# Minibinder mutations against ribosomal RNA methyltransferase H

A phenylalanine on one of the target's helices marks the middle of this site, with nonpolar side chains beside it and arginines and lysines farther out. The target is ribosomal RNA large subunit methyltransferase H from Bacteroidota, and the binder is a 66-residue miniprotein. All structures and binding effects described here are computed, and none is measured.

Target sequence: MRIKLLLIGKTDDKNLRELISKYQNRLQHYVKFELEVIPELKNIKNFTRFQQKEKEGAFILNKLRATDHLVLFDEKGKAFRSLEFANWLQKKMNSGVKQLVFAIGGPYGFSESVYKKTMEKIALSKMTFSHQMIRLFAIEQFYRGFTILNKEPYHHE

Starting binder: GGMSVDELEEFVMIVTDVQDVLLDLEELGIEDLTLEELKAHFRKHHDPNAPDEYGRKMYVMYQIMK

The two are predicted to dock like this:
């Protein structure tokens, strides 16, 4: 099973980018993982929140293959303990899914068309984090999940 | 400035550990606590030598928050 994480726009902070890359490198040991950045919309000041969400949603949907399973990181999704998330990943691998595509929305969230397409929604935190910080929580949860499944210590436990 | 790479890594690990504890509390019906109520709960229920993870998790949280 492959995992792809779709982001809207580049990660702005240098140290955040470096740490995400560090987790991405660790994650390659366990799973075929791809981080894909959808370019930010130009002239964003000219768009309403609704218009921005619709355009970002169209880019997300355009990245999907017919057999991909779309999962949203969304604060209204199901909150998982780390063990529950690991078990959920195992179930997806056992089900024969070829590619899971996770998406993190822009600052205003997802369009209705994206919500209609998604298979599931996951809440990474009950706390409100920026869409940039959610990227770190997402990739860390992937790494933590796979260390649990492989019965290996997390980085220094 | 901002956080260093090492500070960000420590931050994400601690926040994820805290969230797992909060979900454990929610499962037990212990939710919607103020900060002071959380501290009191951790103080009351911690045991660094507990054979289960709950008492150890409460000990760690109590040490962070005291």
């Amino acid at each position: 099973m492959r995992i792809k994480l779709l982001l809207i726009g580049k990660t702005d902070d240098k140290n955040l980018r470096e740490l995400i890359s560090k987790y991405q490198n660790r994650l390659q040991h366990y799973v075929k993982f791809e981080l894909e950045v959808i370019p930010e919309l130009k002239n964003i000041k000219n768009f309403t929140r609704f218009q921005q969400k619709e355009k970002e949603g169209a880019f997300i949907l355009n990245k999907l293959r017919a057999t991909d399973h779309l999962v949203l990181f969304d604060e209204k999704g199901k909150a998982f303990r780390s063990l529950e998330f690991a078990n959920w990943l195992q179930k997806k691998m056992n089900s024969g899914v070829k590619q899971l595509v996770f998406a993190i929305g822009g600052p205003y969230g997802f369009s209705e068309s994206v919500y209609k397409k998604t298979m599931e929604k996951i809440a990474l935190s009950k706390m409100t984090f920026s869409h940039q910080m959610i990227r770190l929580f997402a990739i860390e949860q992937f790494y933590r999940g796979f260390t649990i499944l492989n019965k290996e210590p997390y980085h220094h436990e | 400035g901002g956080m260093s790479v090492d500070e960000l890594e420590e931050f994400v690990m601690i926040v994820t550990d805290v969230q797992d504890v909060l979900l454990d509390l929610e499962e037990l019906g212990i939710e919607d606590l103020t900060l002071e109520e959380l501290k009191a709960h951790f103080r009351k229920h911690h045991d660094p030598n507990a054979p289960d993870e709950y008492g150890r998790k409460m000990y760690v949280m109590y040490q962070i928050m005291k």

The binder's first helix lies across the site, running from target N15 and L19, past F137, to the region of R81 and K126. Mutations always refer to the binder, and each mutant is made from and compared with the best design so far.

## The polar contacts at target S82 and S125

Q19G with D20N is predicted to improve binding greatly. Glycine gives up the hydrogen bonds from binder Q19 to target S125 and the L124 backbone, while N20 keeps those to target S82. Binder E9 and H46 gain hydrogen bonds elsewhere, but the contacts do not clearly explain so large a gain. Both mutations are carried forward.

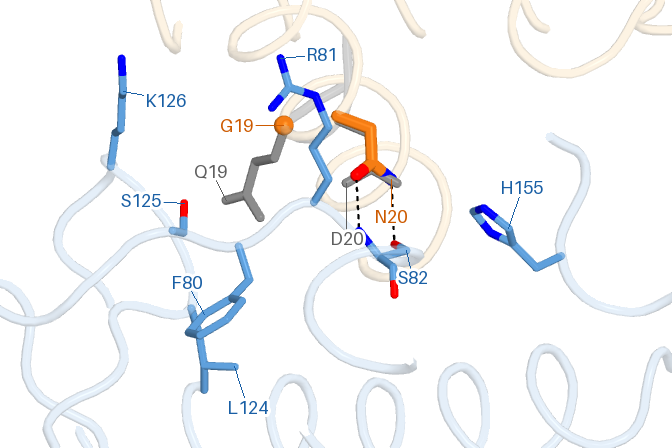
Q19G and D20N near target S82, L124 and S125, with old side chains in gray, new ones in orange and target residues in blue. These views use one predicted model apiece and draw its polar contacts as dashes; the discussion ignores those that don't recur across predictions.

## The ends of the first helix and the third helix

The mutant combining V5R, N20Y and E27D is a far poorer predicted binder. It has no reliable modelled pose, so only the old contacts offer clues. Binder V5 rested against target N15, E18 and L19, N20 bonded to target S82, and E27 paired with target R81. A bulky ring or a shorter acid may be unable to preserve those polar contacts.

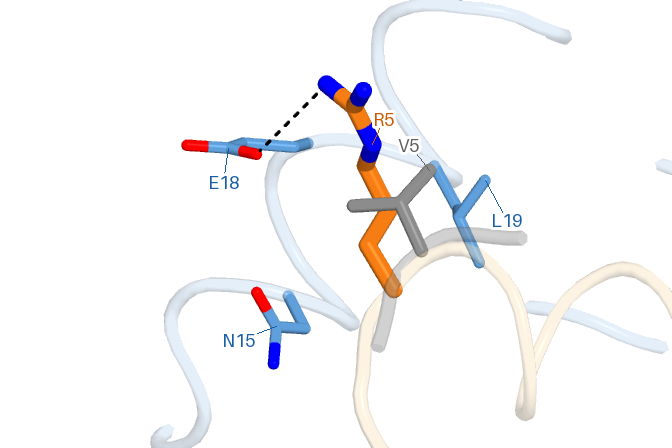
V5R beside target N15, E18 and L19.

D47E, I64V and M65K together are expected to hurt severely, and the binder's placement becomes uncertain. Binder D47 lay against target H156, while I64 and M65 in the third helix covered target M127. A smaller side chain and a charged one plausibly make a worse cover for methionine.

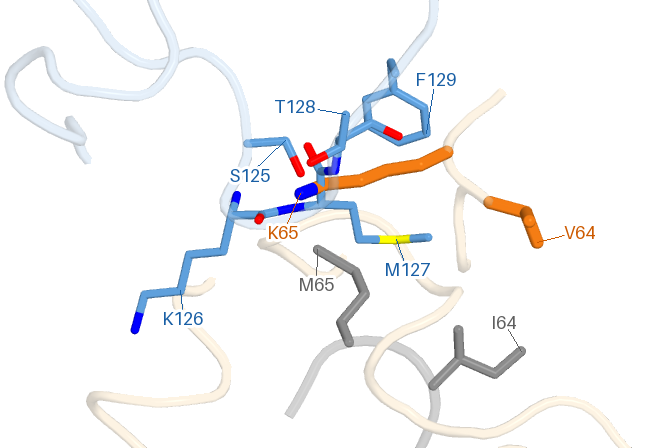
I64V and M65K near target M127 and F129, overlaid on the earlier design's pose.

With V5N, L8G and N20Y, the modelled interaction gets much weaker and no dependable pose emerges. Binder L8 had touched target N15, L16 and M133. Glycine removes that side chain and tends to destabilize helices, although the polar residue at 5 or the tyrosine at 20 could also be responsible.

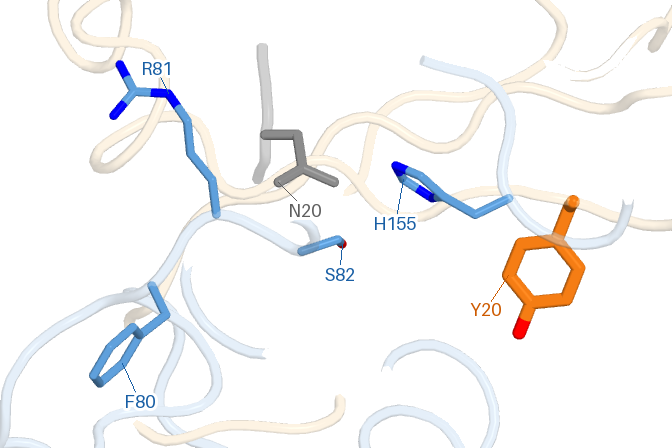
N20Y near target R81 and S82, overlaid on the earlier design's pose.

## The surface from target L19 to F137

M3E, F11R and D47P are predicted to impair binding sharply, leaving the complex poorly defined. Binder F11 sat against target F129, M133 and F137, a greasy patch with little to offer a charged arginine. That mismatch is a likely cause, though the two loop mutations may contribute.

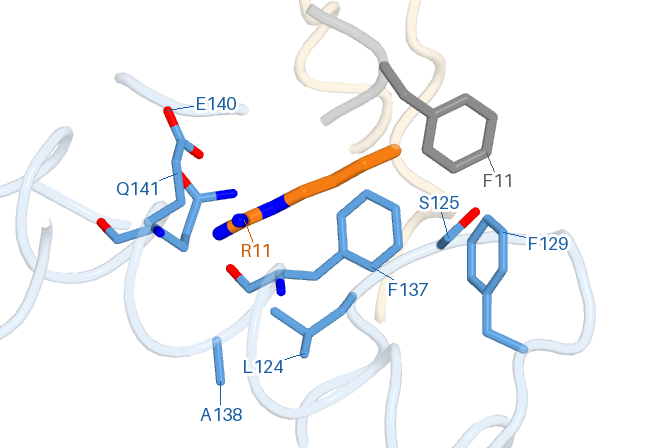
F11R near target F129, F137 and E140, overlaid on the earlier design's pose.

Combining M3L, E9L and D47S gives a much poorer predicted binder with no trustworthy pose. Binder E9 formed salt bridges with target K22 and R26 and a hydrogen bond with target Y23. Leucine can make none of these, which may account for part of the loss.

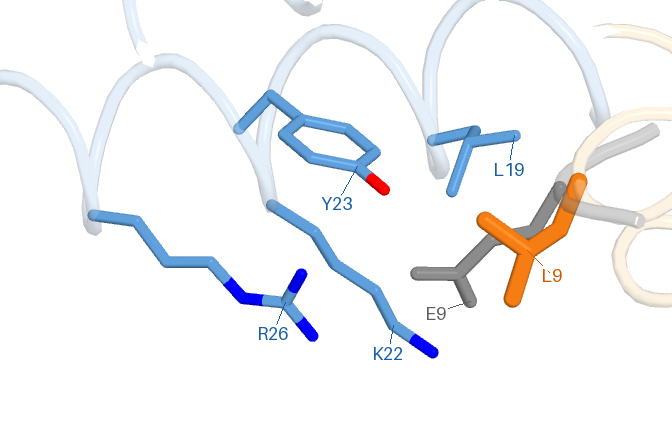
E9L beside target L19, K22, Y23 and R26.

A large loss of binding is predicted for V12K, E26L and E27Q, again without a settled pose. Binder V12 fitted against target L136, F137 and E140, where a long, charged lysine may be hard to bury. The other two mutations remove the acids that paired with target K126 and R81.

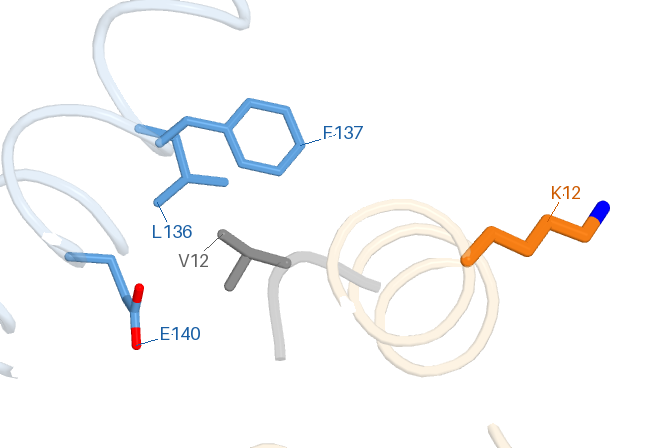
V12K near target L136, F137 and E140, overlaid on the earlier design's pose.

## The target loop around S125 and neighboring nonpolar contacts

G19Q, D52E and E53S are expected to help. Where glycine made no lasting contact, the restored glutamine lies against target S125 and bonds to the K126 backbone, and binder T16 regains a hydrogen bond to target E140. Positions 52 and 53 have no stable target contact before or after, so any effect of theirs is probably indirect. All three mutations are kept.

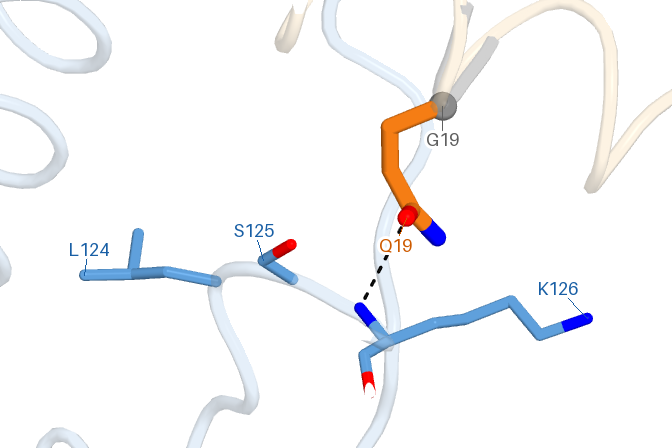
G19Q beside target L124, S125 and K126.

The modelled interaction becomes far weaker with V5I, V15I and N20D. Binder I5 and D20 keep their predecessors' contacts, and I15 adds target M127 to F129 and F137, while binder M65 loses M127. The larger isoleucine may crowd this spot, but such modest changes do not readily explain the size of the loss.

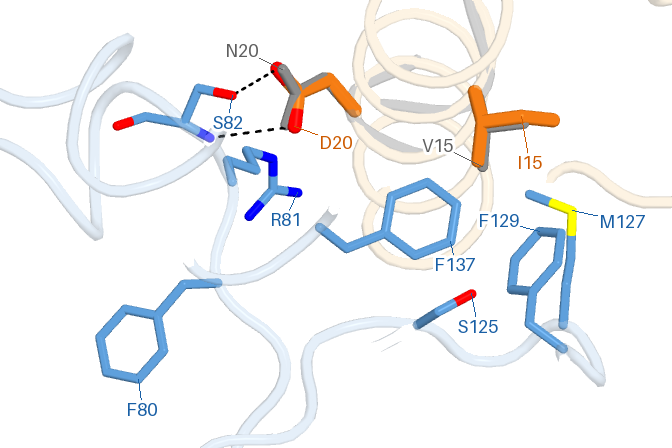
V15I and N20D near target S82, M127, F129 and F137.

V5I, L8I and E26A are predicted to impair binding. Position 5 keeps its partners, I8 exchanges target L16 for L19, and A26 loses a marginal contact with target K126. The bond from binder T16 to target E140 also disappears. Isoleucine branches close to the backbone and may seat the helix differently from leucine.

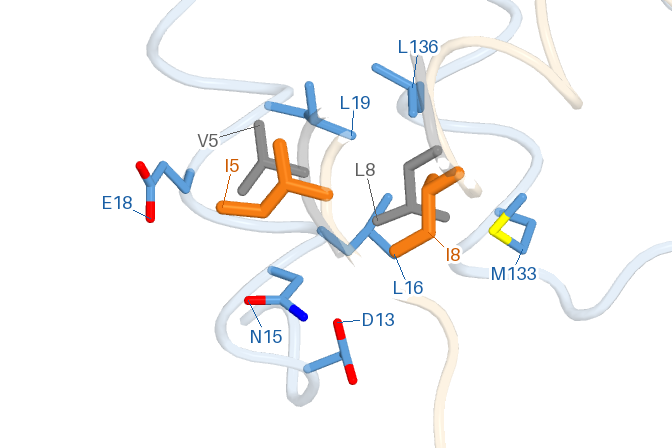
V5I and L8I near target N15, L16, L19 and M133.

## The basic edges and the aromatic patch

E9D with L23R makes a far poorer predicted binder. The shorter D9 bonds to target Y23 but loses both salt bridges to target K22 and R26. Binder R23 contacts target F80 and R81, where leucine contacted A79 and R81. Lost charge pairing and a new positive charge beside R81 could both matter.

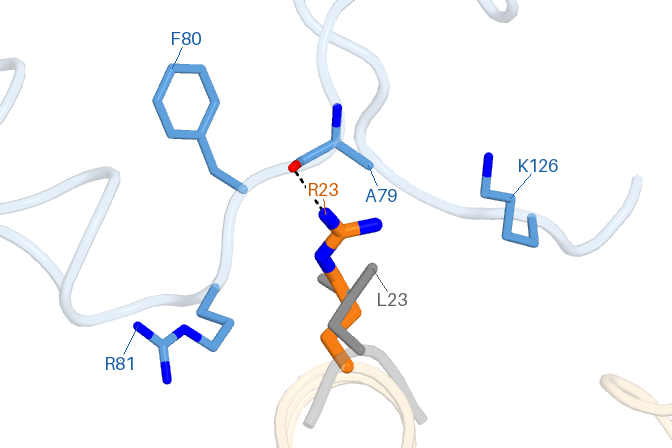
L23R beside target A79, F80 and R81.

F11V, D17Q and M65E are expected to hurt greatly. Binder V11 reaches only target F137, leaving F129 and M133, and Q17 loses the salt bridge to target R144. Binder E65 still touches target M127, but now sets a charge against a nonpolar side chain.

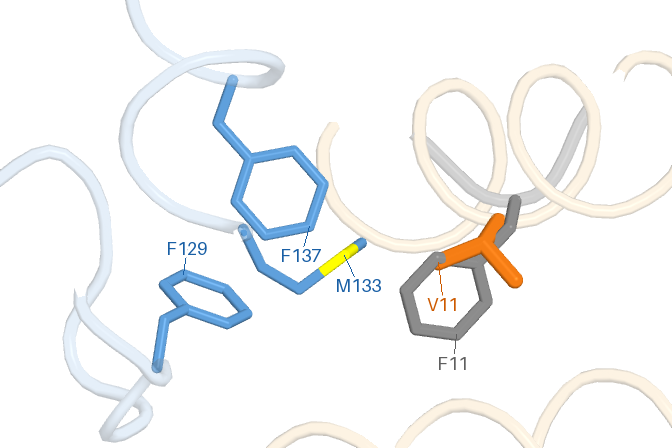
F11V beside target F129, M133 and F137.

Pairing M3R with F11Q weakens the modelled interaction drastically. Binder R3 keeps the backbone hydrogen bond to target N15, whereas Q11 retains M133 and loses both target phenylalanines. The salt bridge from binder D17 to target R144 also goes. The missing ring is the likelier cause, since the contact at position 3 survives.

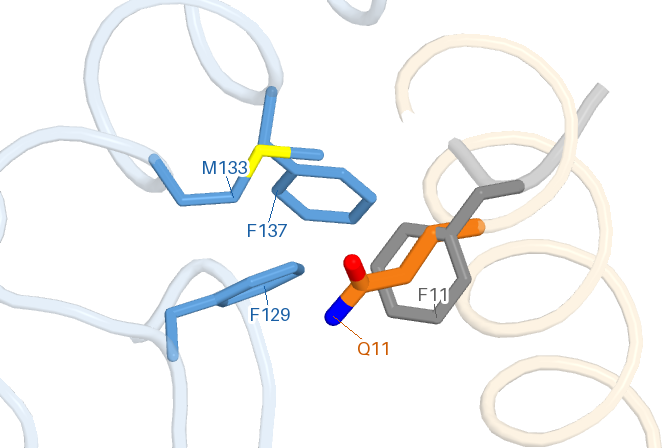
F11Q beside target F129, M133 and F137.

M3S, E9D and N20E yield a much poorer predicted binder whose position cannot be established. Shortening binder E9 may again put target K22 and R26 out of reach, while lengthening residue 20 may spoil its hydrogen bonds to target S82.

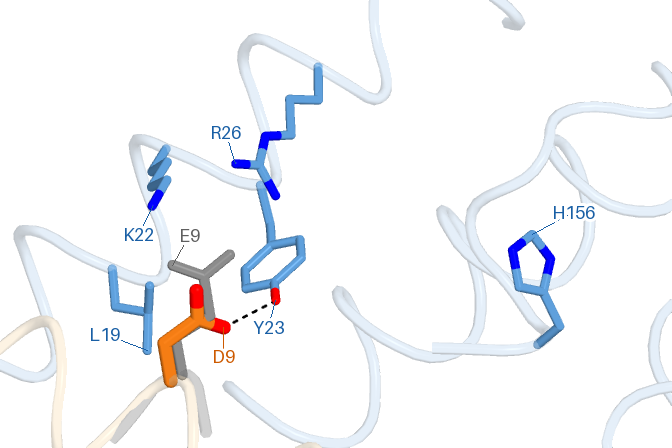
E9D near target K22, Y23 and R26.

## The target loop around R81 and the central helix contacts

N20D, L23M and G55L are predicted to improve binding. Binder D20 keeps the hydrogen bonds to target S82, and the flexible M23 adds target F80 to the A79 and R81 contacts of leucine. Binder L55 has no persistent target contact, but replacing glycine may stabilize the third helix. No one mutation can be credited, although aspartate at 20 is evidently tolerated here. All three are carried forward.

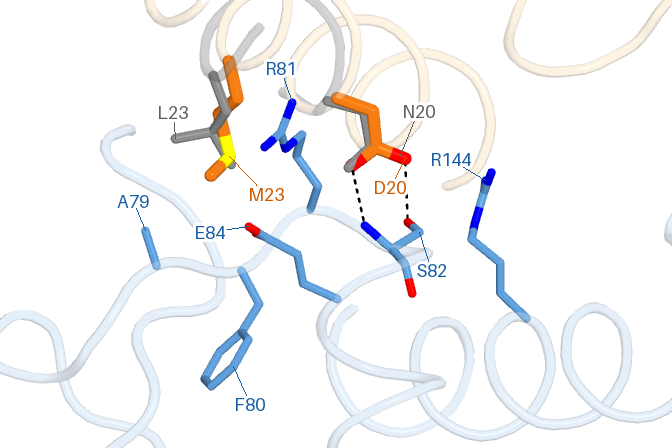
N20D and L23M near target A79, F80, R81 and S82.

For M3E, F11I and D17N, the modelled interaction is much weaker. Neither binder E3 nor I11 holds a lasting target contact, and N17 makes a hydrogen bond to target R144 in place of a salt bridge. Isoleucine's failure to reach target F129, M133 and F137 suggests that nonpolar character alone is insufficient at position 11.

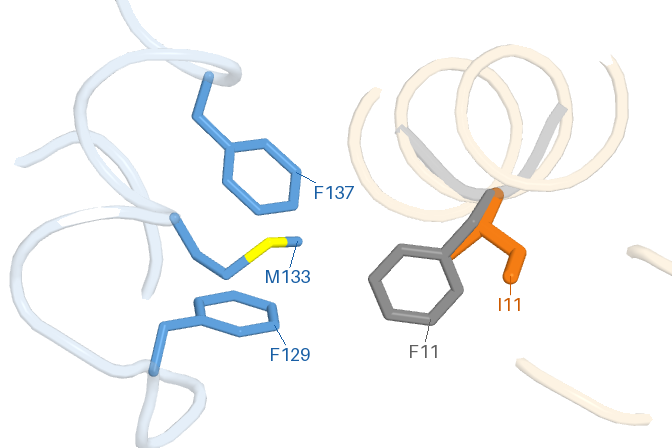
F11I near target F129, M133 and F137.

E9D with T16P is expected to hurt. Once more, binder D9 trades the salt bridges to target K22 and R26 for a hydrogen bond to target Y23. Binder P16 still touches target R144, but proline lacks the backbone NH that a helix normally uses and may distort it.

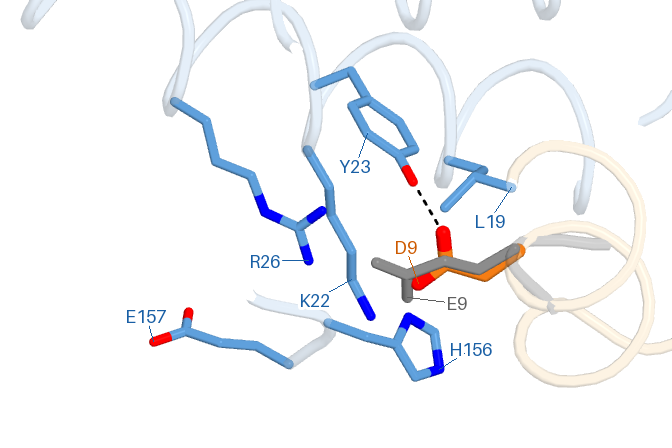
E9D beside target L19, K22, Y23 and R26.

## What the target favors

The best design overall is the one produced by N20D, L23M and G55L. It is a far better predicted binder than the start, with a confidently modelled interface.

Final binder: GGMSVDELEEFVMIVTDVQDVLMDLEELGIEDLTLEELKAHFRKHHDPNAPESYLRKMYVMYQIMK

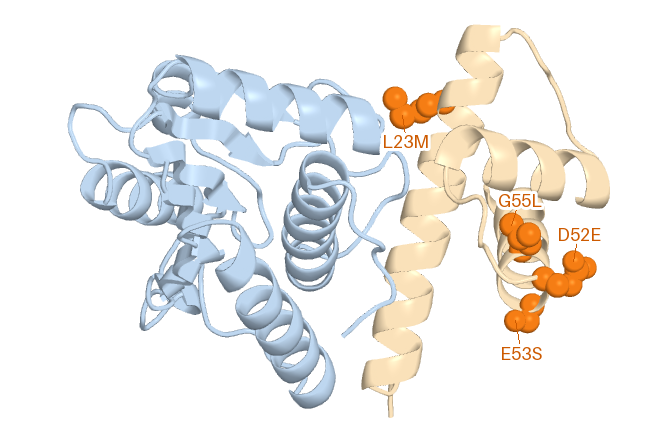
The final complex, with the target in pale blue, the binder in pale orange and side chains that differ from the start as orange spheres.

Positions 19 and 20 have returned to their original residues, so the net mutations are L23M, D52E, E53S and G55L. Only M23 among them steadily contacts the target. Because every mutant combines mutations, preferences at single positions remain inferences.

The predictions favor a nonpolar stripe along the binder's first helix: V5 and L8 near target N15, small valines at 12 and 15 against target F137, and an aromatic F11 spanning target F129, M133 and F137. Binder M23 suits the surface at target A79 to R81, and M65 covers target M127.

Around this stripe, they favor acids facing the target's basic residues: binder E9 long enough to reach K22 and R26, D17 opposite R144, and D24 and E27 beside R81. Aspartate or asparagine at 20 can bond to target S82, and glutamine at 19 engages the target's S125 loop, although glycine is tolerated there.

The predictions argue against replacing binder F11, shortening or neutralizing E9, enlarging residue 20, placing charges at 12, 23 or 65, and putting glycine at 8 or proline at 16.